Nanobody substitutions against ferrous iron transport protein A

The target is bacterial ferrous iron transport protein A: MDRISIIDLKKGEQAVIVSHHGGRVFERRMSSLGLRPNAVIKKISSQLFRGPVTVQVGNSQVALGHGMARRIYVERIGNE

The starting binder is a nanobody: QVQLVETGGGLVQPGGSLKLSCAASGSTFRFINMGWYRQAPGKQRELVATMLPSGNIISEDSVKGRFTISRDNAKNTVYLQMNSLKPEDTAVYYCNALLRIRGVQEYWGQGTQVTVSS

The predicted pose of the binder on its target:
Amino acid sequence: MDRISIIDLKKGEQAVIVSHHGGRVFERRMSSLGLRPNAVIKKISSQLFRGPVTVQVGNSQVALGHGMARRIYVERIGNE
Amino acid sequence: QVQLVETGGGLVQPGGSLKLSCAASGSTFRFINMGWYRQAPGKQRELVATMLPSGNIISEDSVKGRFTISRDNAKNTVYLQMNSLKPEDTAVYYCNALLRIRGVQEYWGQGTQVTVSS
Repeated sequence: MDRISIIDLKKGEQAVIVSHHGGRVFERRMSSLGLRPNAVIKKISSQLFRGPVTVQVGNSQVALGHGMARRIYVERIGNE
Repeated sequence: QVQLVETGGGLVQPGGSLKLSCAASGSTFRFINMGWYRQAPGKQRELVATMLPSGNIISEDSVKGRFTISRDNAKNTVYLQMNSLKPEDTAVYYCNALLRIRGVQEYWGQGTQVTVSS
């Protein structure tokens, strides 16, 4: 599958958000943080054992709980 | 510097078709995504369709089946074929590109007006 969740992205990888799998409130919340379709993100950190995931989007860093991060799907664009 | 130039906008009757083109010019660069956003008066700019390097397309649900995005990499050009146009498609359409120069950078065209008038 070309599409993976943010959980499966490796630390330091960049990706483009493809879709959200959640309700209307979730989609509005993610969009207000800049995590909308076609946004570029970079995975900054993740914690072991279902800890939070931090991503860079634009000039901001956003910490997402594991449950939220797994509902955001991306396509890798590689590092350079 | 990179420039994005849109063409193909205009006035069309409902049910009609238009094809937008966006050509990228300037320095040598590698595209990640090229696509289209639109902004109607009094509304926020919204994604219409964009194509990733994989060929995967991200598009708004309301345009699926009516709008087709295509890309000519040799010409650094993206097209938006818009069929079955409706008055709610009236907006300024902006070309958008994500380029890898030093990191990922986002570029916008100046916009082209599409008006669907009954």

The site spans the target's strand residues Val16, Val18, Asn38, Val40 and Glu75, with Pro37 and the Ile77 to Glu80 tail in loops. Numbering runs sequentially along each chain, without an antibody scheme. All structures and outcomes here are computed, not measured. Each trial makes substitutions in the incumbent, the best binder so far.

Where does p.Arg100Lys stand relative to the incumbent? Level, in predicted binding. In CDR3, Arg100 forms a salt bridge with target Glu80 and hydrogen-bonds to the target's Gly78 backbone. Lysine loses the bridge but bonds to the backbone of both residues, which may compensate.

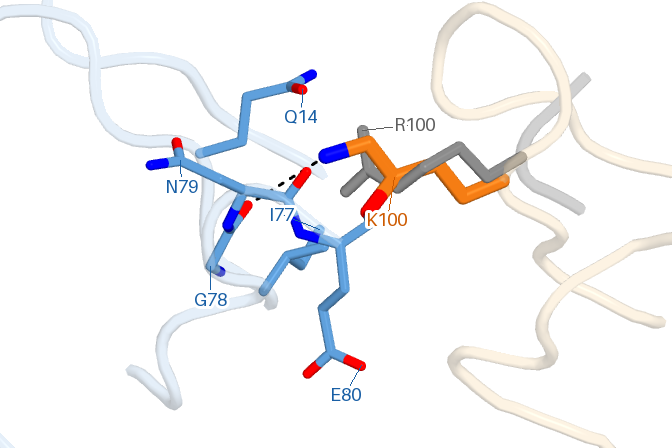
The p.Arg100Lys site near target Gly78 and Glu80, with the old side chain gray, the new one orange and target residues blue. Throughout, dashed lines are the polar contacts of just the one model drawn; the text follows the consensus of the predictions, so the two can differ.

Is p.Arg30Gly/p.Ile58Asp/p.Arg100Asn a better binder? No, it is predicted to bind far worse. It removes both arginines that pair with target Glu80, and puts a charge where CDR2's Ile58 rests on hydrophobic target Val18. No reliable pose emerges, so either could matter.

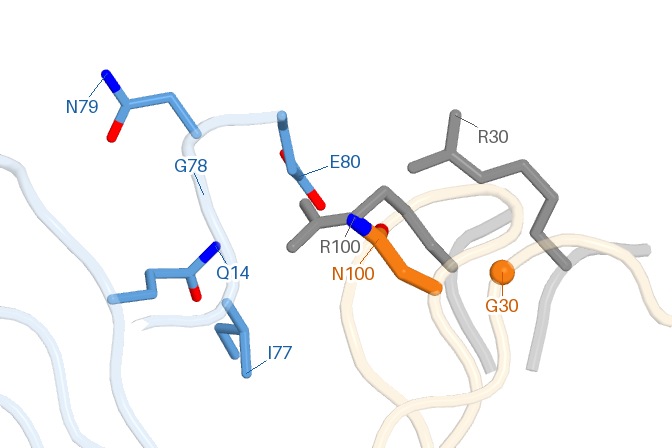
Substitutions p.Arg30Gly/p.Arg100Asn near target Gly78 and Glu80.

How does p.Ile32Glu/p.Asn56His affect recognition? Predicted recognition suffers. In the incumbent, CDR1's Ile32 lies against target Ile77 and CDR2's Asn56 hydrogen-bonds to target Glu75. Glutamate probably suits a greasy neighbour poorly, but the variant's placement is uncertain.

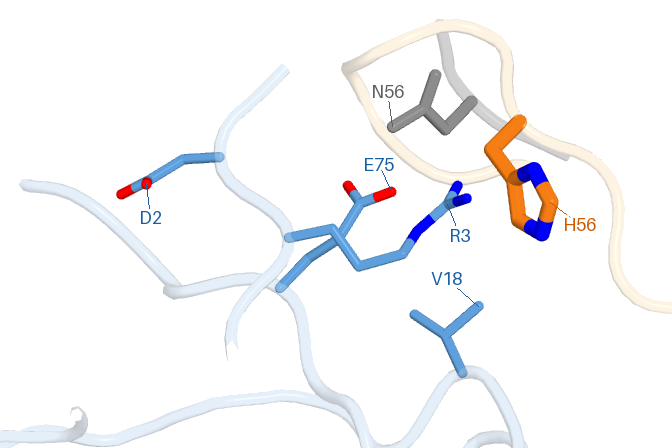
Substitution p.Asn56His near target Val18 and Glu75.

Does p.Thr50Ile/p.Asn56Gln/p.Asn96Leu affect binding? It seems to: modelled binding weakens greatly. Thr50 in CDR2 packs against target Asn38, which CDR3's Asn96 only grazes. Both lose their polar groups while the binder's partner for Glu75 lengthens. Without a dependable pose, the cause stays open.

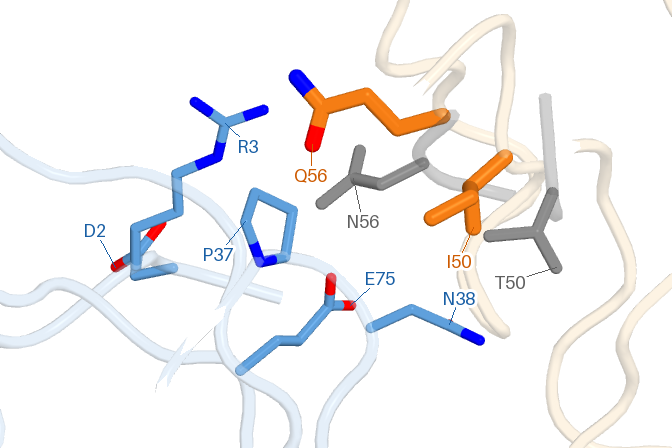
Substitutions p.Thr50Ile/p.Asn56Gln near target Asn38 and Glu75.

Does p.Arg100Tyr/p.Val104Ser qualify as an improvement? It does not; predicted binding goes down. Tyrosine cannot keep the salt bridge to target Glu80, and serine offers less hydrophobic surface than CDR3's Val104 gives target Val40 and Ile77. The new contacts cannot be placed reliably.

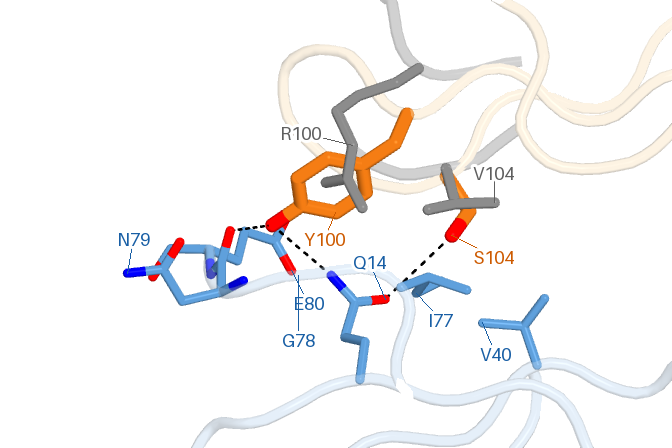
Substitutions p.Arg100Tyr/p.Val104Ser near target Val40, Ile77 and Glu80.

How does p.Asn33Leu/p.Thr50Tyr/p.Leu98Tyr compare with the incumbent? It falls behind in the prediction. Leucine cannot make the hydrogen bond from CDR1's Asn33 to target Asn38, and rings replace smaller side chains against target Asn38 and Val40. Crowding is plausible, though the pose is unresolved.

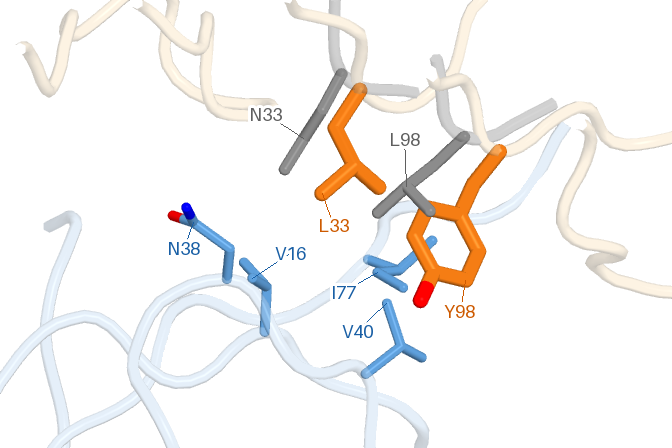
Substitutions p.Asn33Leu/p.Leu98Tyr near target Asn38 and Val40.

Would p.Asn56Lys bind better? No, it is expected to be about equal. The hydrogen bond to target Glu75 goes, and lysine lies against target Val18 instead. That bond appears replaceable.

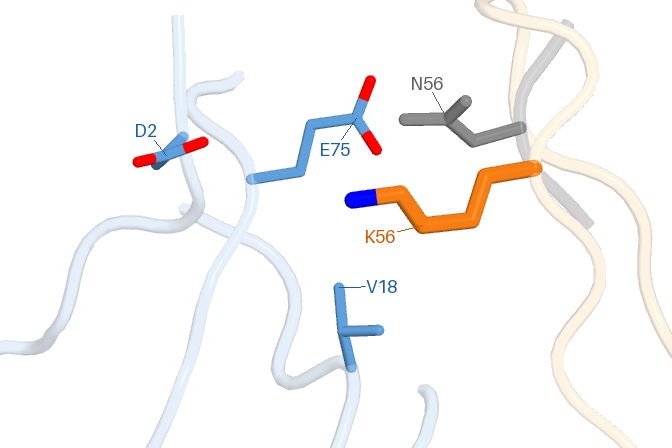
Substitution p.Asn56Lys near target Val18 and Glu75.

What does p.Asn33Thr do to recognition? Predicted recognition improves greatly, and this variant becomes the incumbent. Both side chains hydrogen-bond to target Asn38, so the contacts do not explain the gain. The shorter, branched threonine may simply fit better.

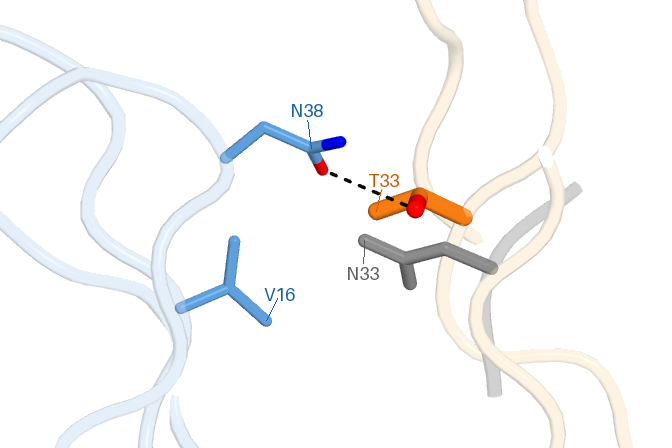
Substitution p.Asn33Thr near target Val16 and Asn38.

Does p.Leu52Phe change binding? It does not appear to in the model, and the incumbent stays. In CDR2, Leu52 touches target Glu75, while phenylalanine also covers target Val16 and Val18. The wider contact brings no clear benefit here.

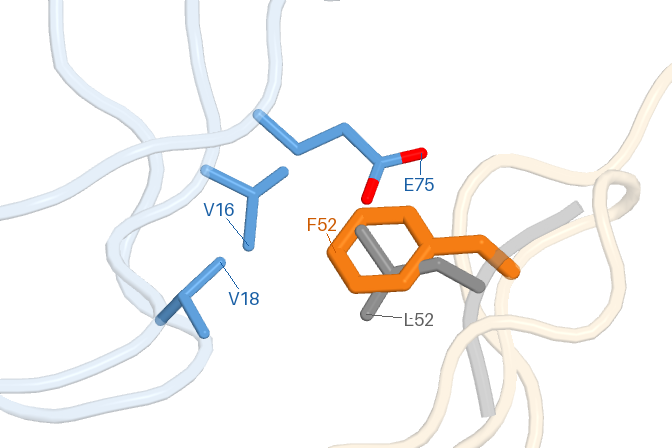
Substitution p.Leu52Phe near target Val16, Val18 and Glu75.

Is p.Ile32Met/p.Asn56His/p.Gly103Lys worth keeping? No, computed binding drops sharply. It alters the binder's contacts with target Ile77 and Glu75, and adds a long side chain where CDR3's Gly103 brushes target Glu80. No trustworthy pose results. His56 has now appeared in two weaker variants, though never alone.

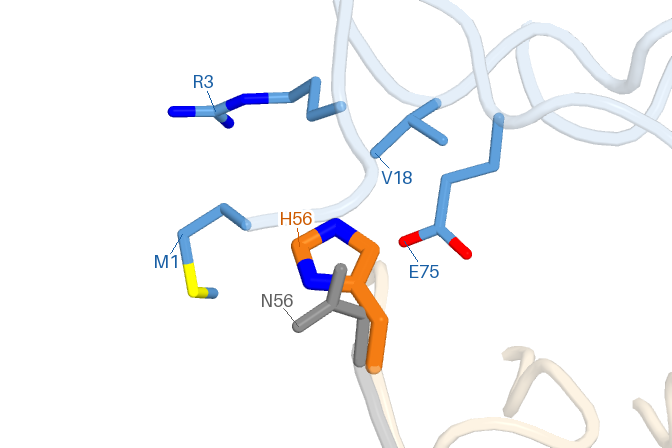
Substitution p.Asn56His near target Val18 and Glu75, with the variant laid onto the earlier design's pose.

Where does p.Arg30Gln/p.Leu52Ile/p.Leu98Phe land? Far behind the incumbent, by prediction. Binder position 30 has no lasting contact before or after. Ile52 meets target Val16 instead of Glu75, and Phe98 adds target Ala39 to its Val40 contact. Binder Tyr37 gains target Arg36, but contacts with target Pro37 and Glu80 and Asn56's bond to Glu75 are lost, suggesting that the binder shifts.

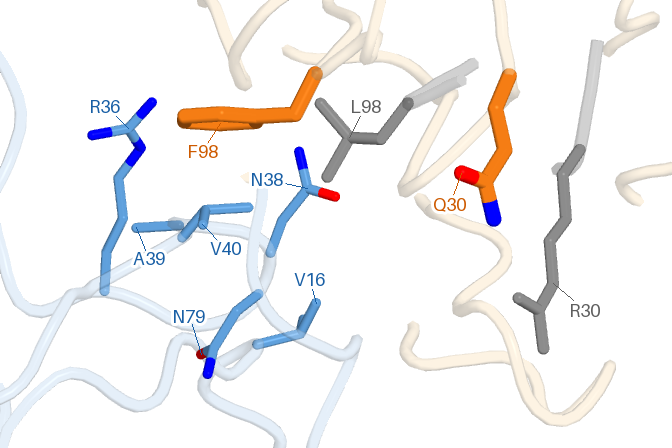
Substitutions p.Arg30Gln/p.Leu98Phe near target Ala39, Val40 and Asn79.

Is p.Thr50Leu/p.Leu52Phe/p.Pro53Arg the stronger binder? Yes, it is predicted to bind better and becomes the incumbent. Leu50 keeps the packing against target Asn38, Phe52 extends from target Glu75 across Val16, Ile17 and Val18, and Arg53 skims Glu75 where proline made no steady contact. Binder Thr33 also gains target Val16. Since Phe52 alone was neutral, the benefit seems to need at least one of its companions.

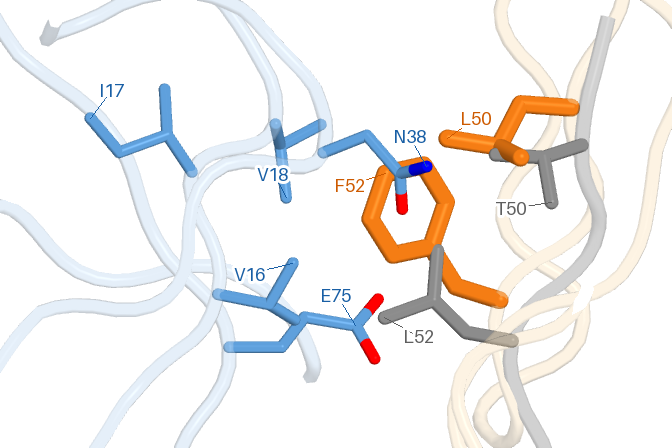
Substitutions p.Thr50Leu/p.Leu52Phe near target Val16, Ile17, Val18, Asn38 and Glu75.

What effect has p.Asn56Leu/p.Ile58Val/p.Val104Gly on recognition? Modelled recognition suffers. Leu56 trades the bond to target Glu75 for packing on target Arg3 and Val18. Val58 no longer reaches target Pro37, and Gly104 gives up target Ile77. Trimming these hydrophobic side chains may be the cost.

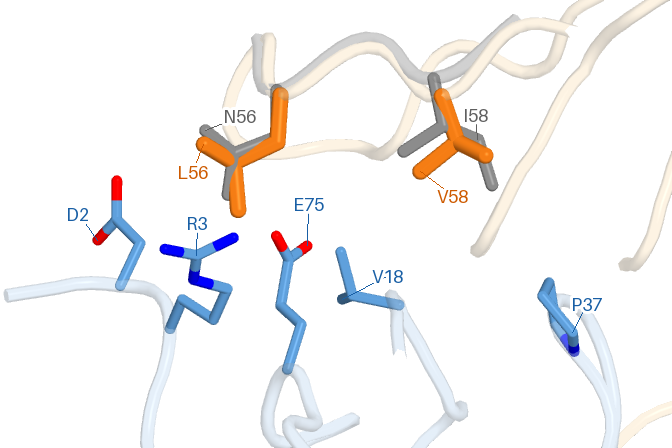
Substitutions p.Asn56Leu/p.Ile58Val near target Arg3, Val18 and Pro37.

Does p.Leu50Thr/p.Phe52Leu/p.Asn56Tyr alter binding? Not appreciably in the prediction, so the incumbent stands. Thr50 still meets target Asn38, while Leu52 loses target Val16 and Ile17. Tyr56 leaves target Glu75 for Arg3 and Val18, perhaps offsetting the two reversions.

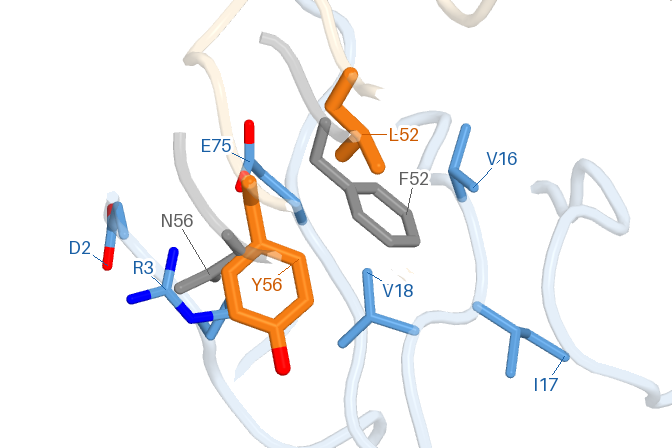
Substitutions p.Phe52Leu/p.Asn56Tyr near target Arg3, Val16, Ile17 and Val18.

Does p.Phe52Leu/p.Arg100Tyr earn a place? No, expected binding goes down. Leu52 retains only target Glu75. Tyr100 keeps target Ile77 but loses Glu80 and the backbone bonds to Gly78 and Asn79. Either loss could contribute.

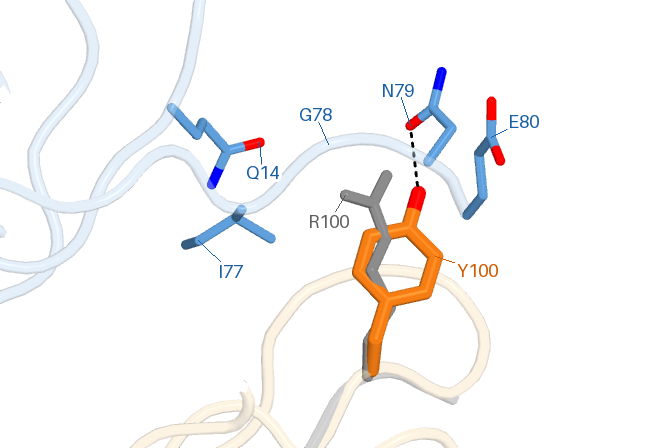
Substitution p.Arg100Tyr near target Ile77, Gly78, Asn79 and Glu80.

How does p.Asn56Tyr/p.Arg100Leu rank? Ahead in predicted binding, and it takes over as incumbent. Tyr56 swaps the bond to target Glu75 for packing on Arg3 and Val18, while binder Arg53 and Ser54 gain backbone hydrogen bonds with Glu75. Leu100 drops the polar contacts with the target's tail and keeps Ile77. Those contacts seem dispensable here, though neither substitution can claim the gain alone.

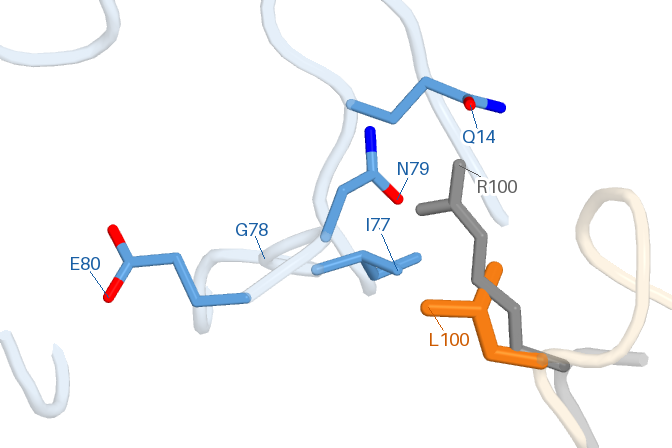
Substitution p.Arg100Leu near target Ile77 and Glu80.

Is p.Phe52Leu better than the incumbent? No, it is predicted to bind worse. Leucine leaves target Val16, Ile17 and Val18, binder Arg53 loses its backbone bond to target Glu75, and binder Ile58 moves from target Pro37 to Val18. The ring, neutral earlier, now appears to support the surrounding CDR2 contacts.

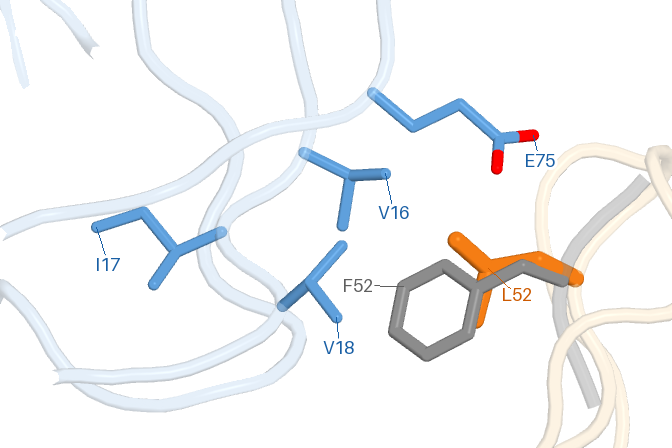
Substitution p.Phe52Leu near target Val16, Ile17, Val18 and Glu75.

How does p.Arg30Tyr influence recognition? It looks essentially the same in the model, and the incumbent stays. Arg30 in CDR1 hydrogen-bonds to the backbone of target Glu80, whereas tyrosine finds no stable partner. That bond to the chain's end probably contributes little.

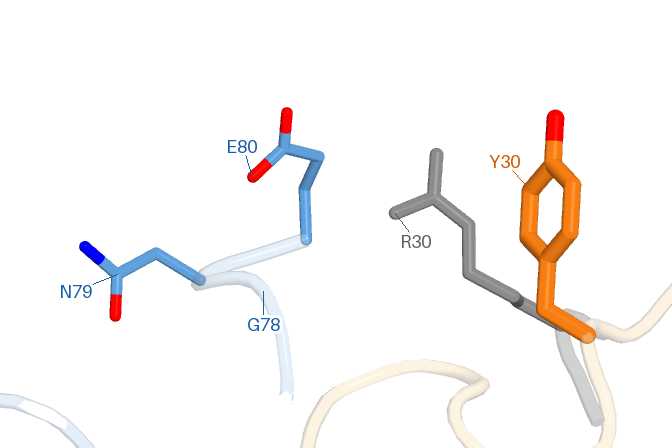
Substitution p.Arg30Tyr near target Asn79 and Glu80.

Does p.Phe52Ile/p.Tyr56Arg/p.Asn96Gln affect binding? It seems to: predicted binding weakens. Ile52 keeps only target Val18, and Gln96 preserves the hydrogen bond to target Asn38. Arg56 gains a salt bridge to target Glu75 but sits near the like-charged target Arg3, and the backbone bonds from binder Arg53 and Ser54 to Glu75 vanish. Lost packing and repulsion may outweigh the bridge.

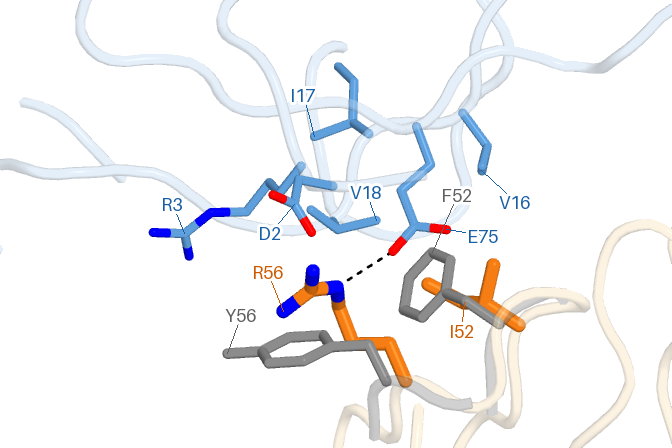
Substitutions p.Phe52Ile/p.Tyr56Arg near target Arg3, Val18 and Glu75.

The best design overall carries p.Asn33Thr/p.Thr50Leu/p.Leu52Phe/p.Pro53Arg/p.Asn56Tyr/p.Arg100Leu. It is predicted to bind far better than the start, with a confidently modelled interface: QVQLVETGGGLVQPGGSLKLSCAASGSTFRFITMGWYRQAPGKQRELVALMFRSGYIISEDSVKGRFTISRDNAKNTVYLQMNSLKPEDTAVYYCNALLLIRGVQEYWGQGTQVTVSS

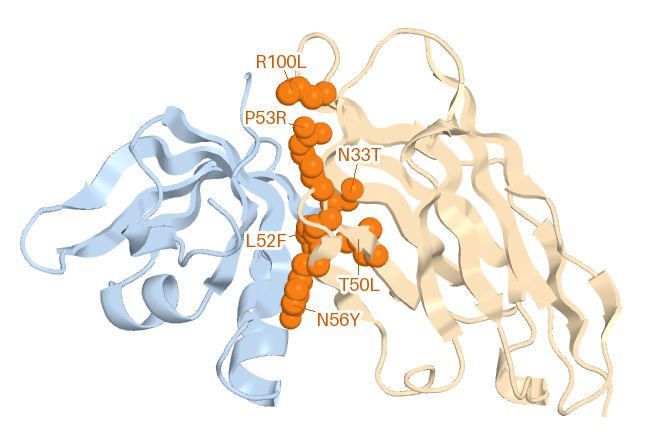
The whole final complex, with the target pale blue, the binder pale orange and side chains that differ from the start as orange spheres.

What does this target want from a binder? The predictions favor polar partners for target Asn38, above all threonine at binder position 33, alongside Tyr37 and Asn96, with Leu50 and Leu98 packed nearby. They favor aromatic cover for the target's Val16 to Val18 strand, from Phe52 in its final surroundings and from Tyr56, which also meets target Arg3. Binder Arg53 and Ser54 supply hydrogen bonds to target Glu75. Aliphatic side chains serve the rest: Ile58 on target Pro37, Leu98 on Val40, and Ile32, Leu100 and Val104 on Ile77. Salt bridges to target Glu80 appear optional.

The predictions argue against shrinking Phe52 in the final design. On weaker evidence, from combined substitutions only, they also disfavor small or polar replacements at binder positions 32, 58 and 104, rings at 98, tyrosine at 100, and histidine at 56.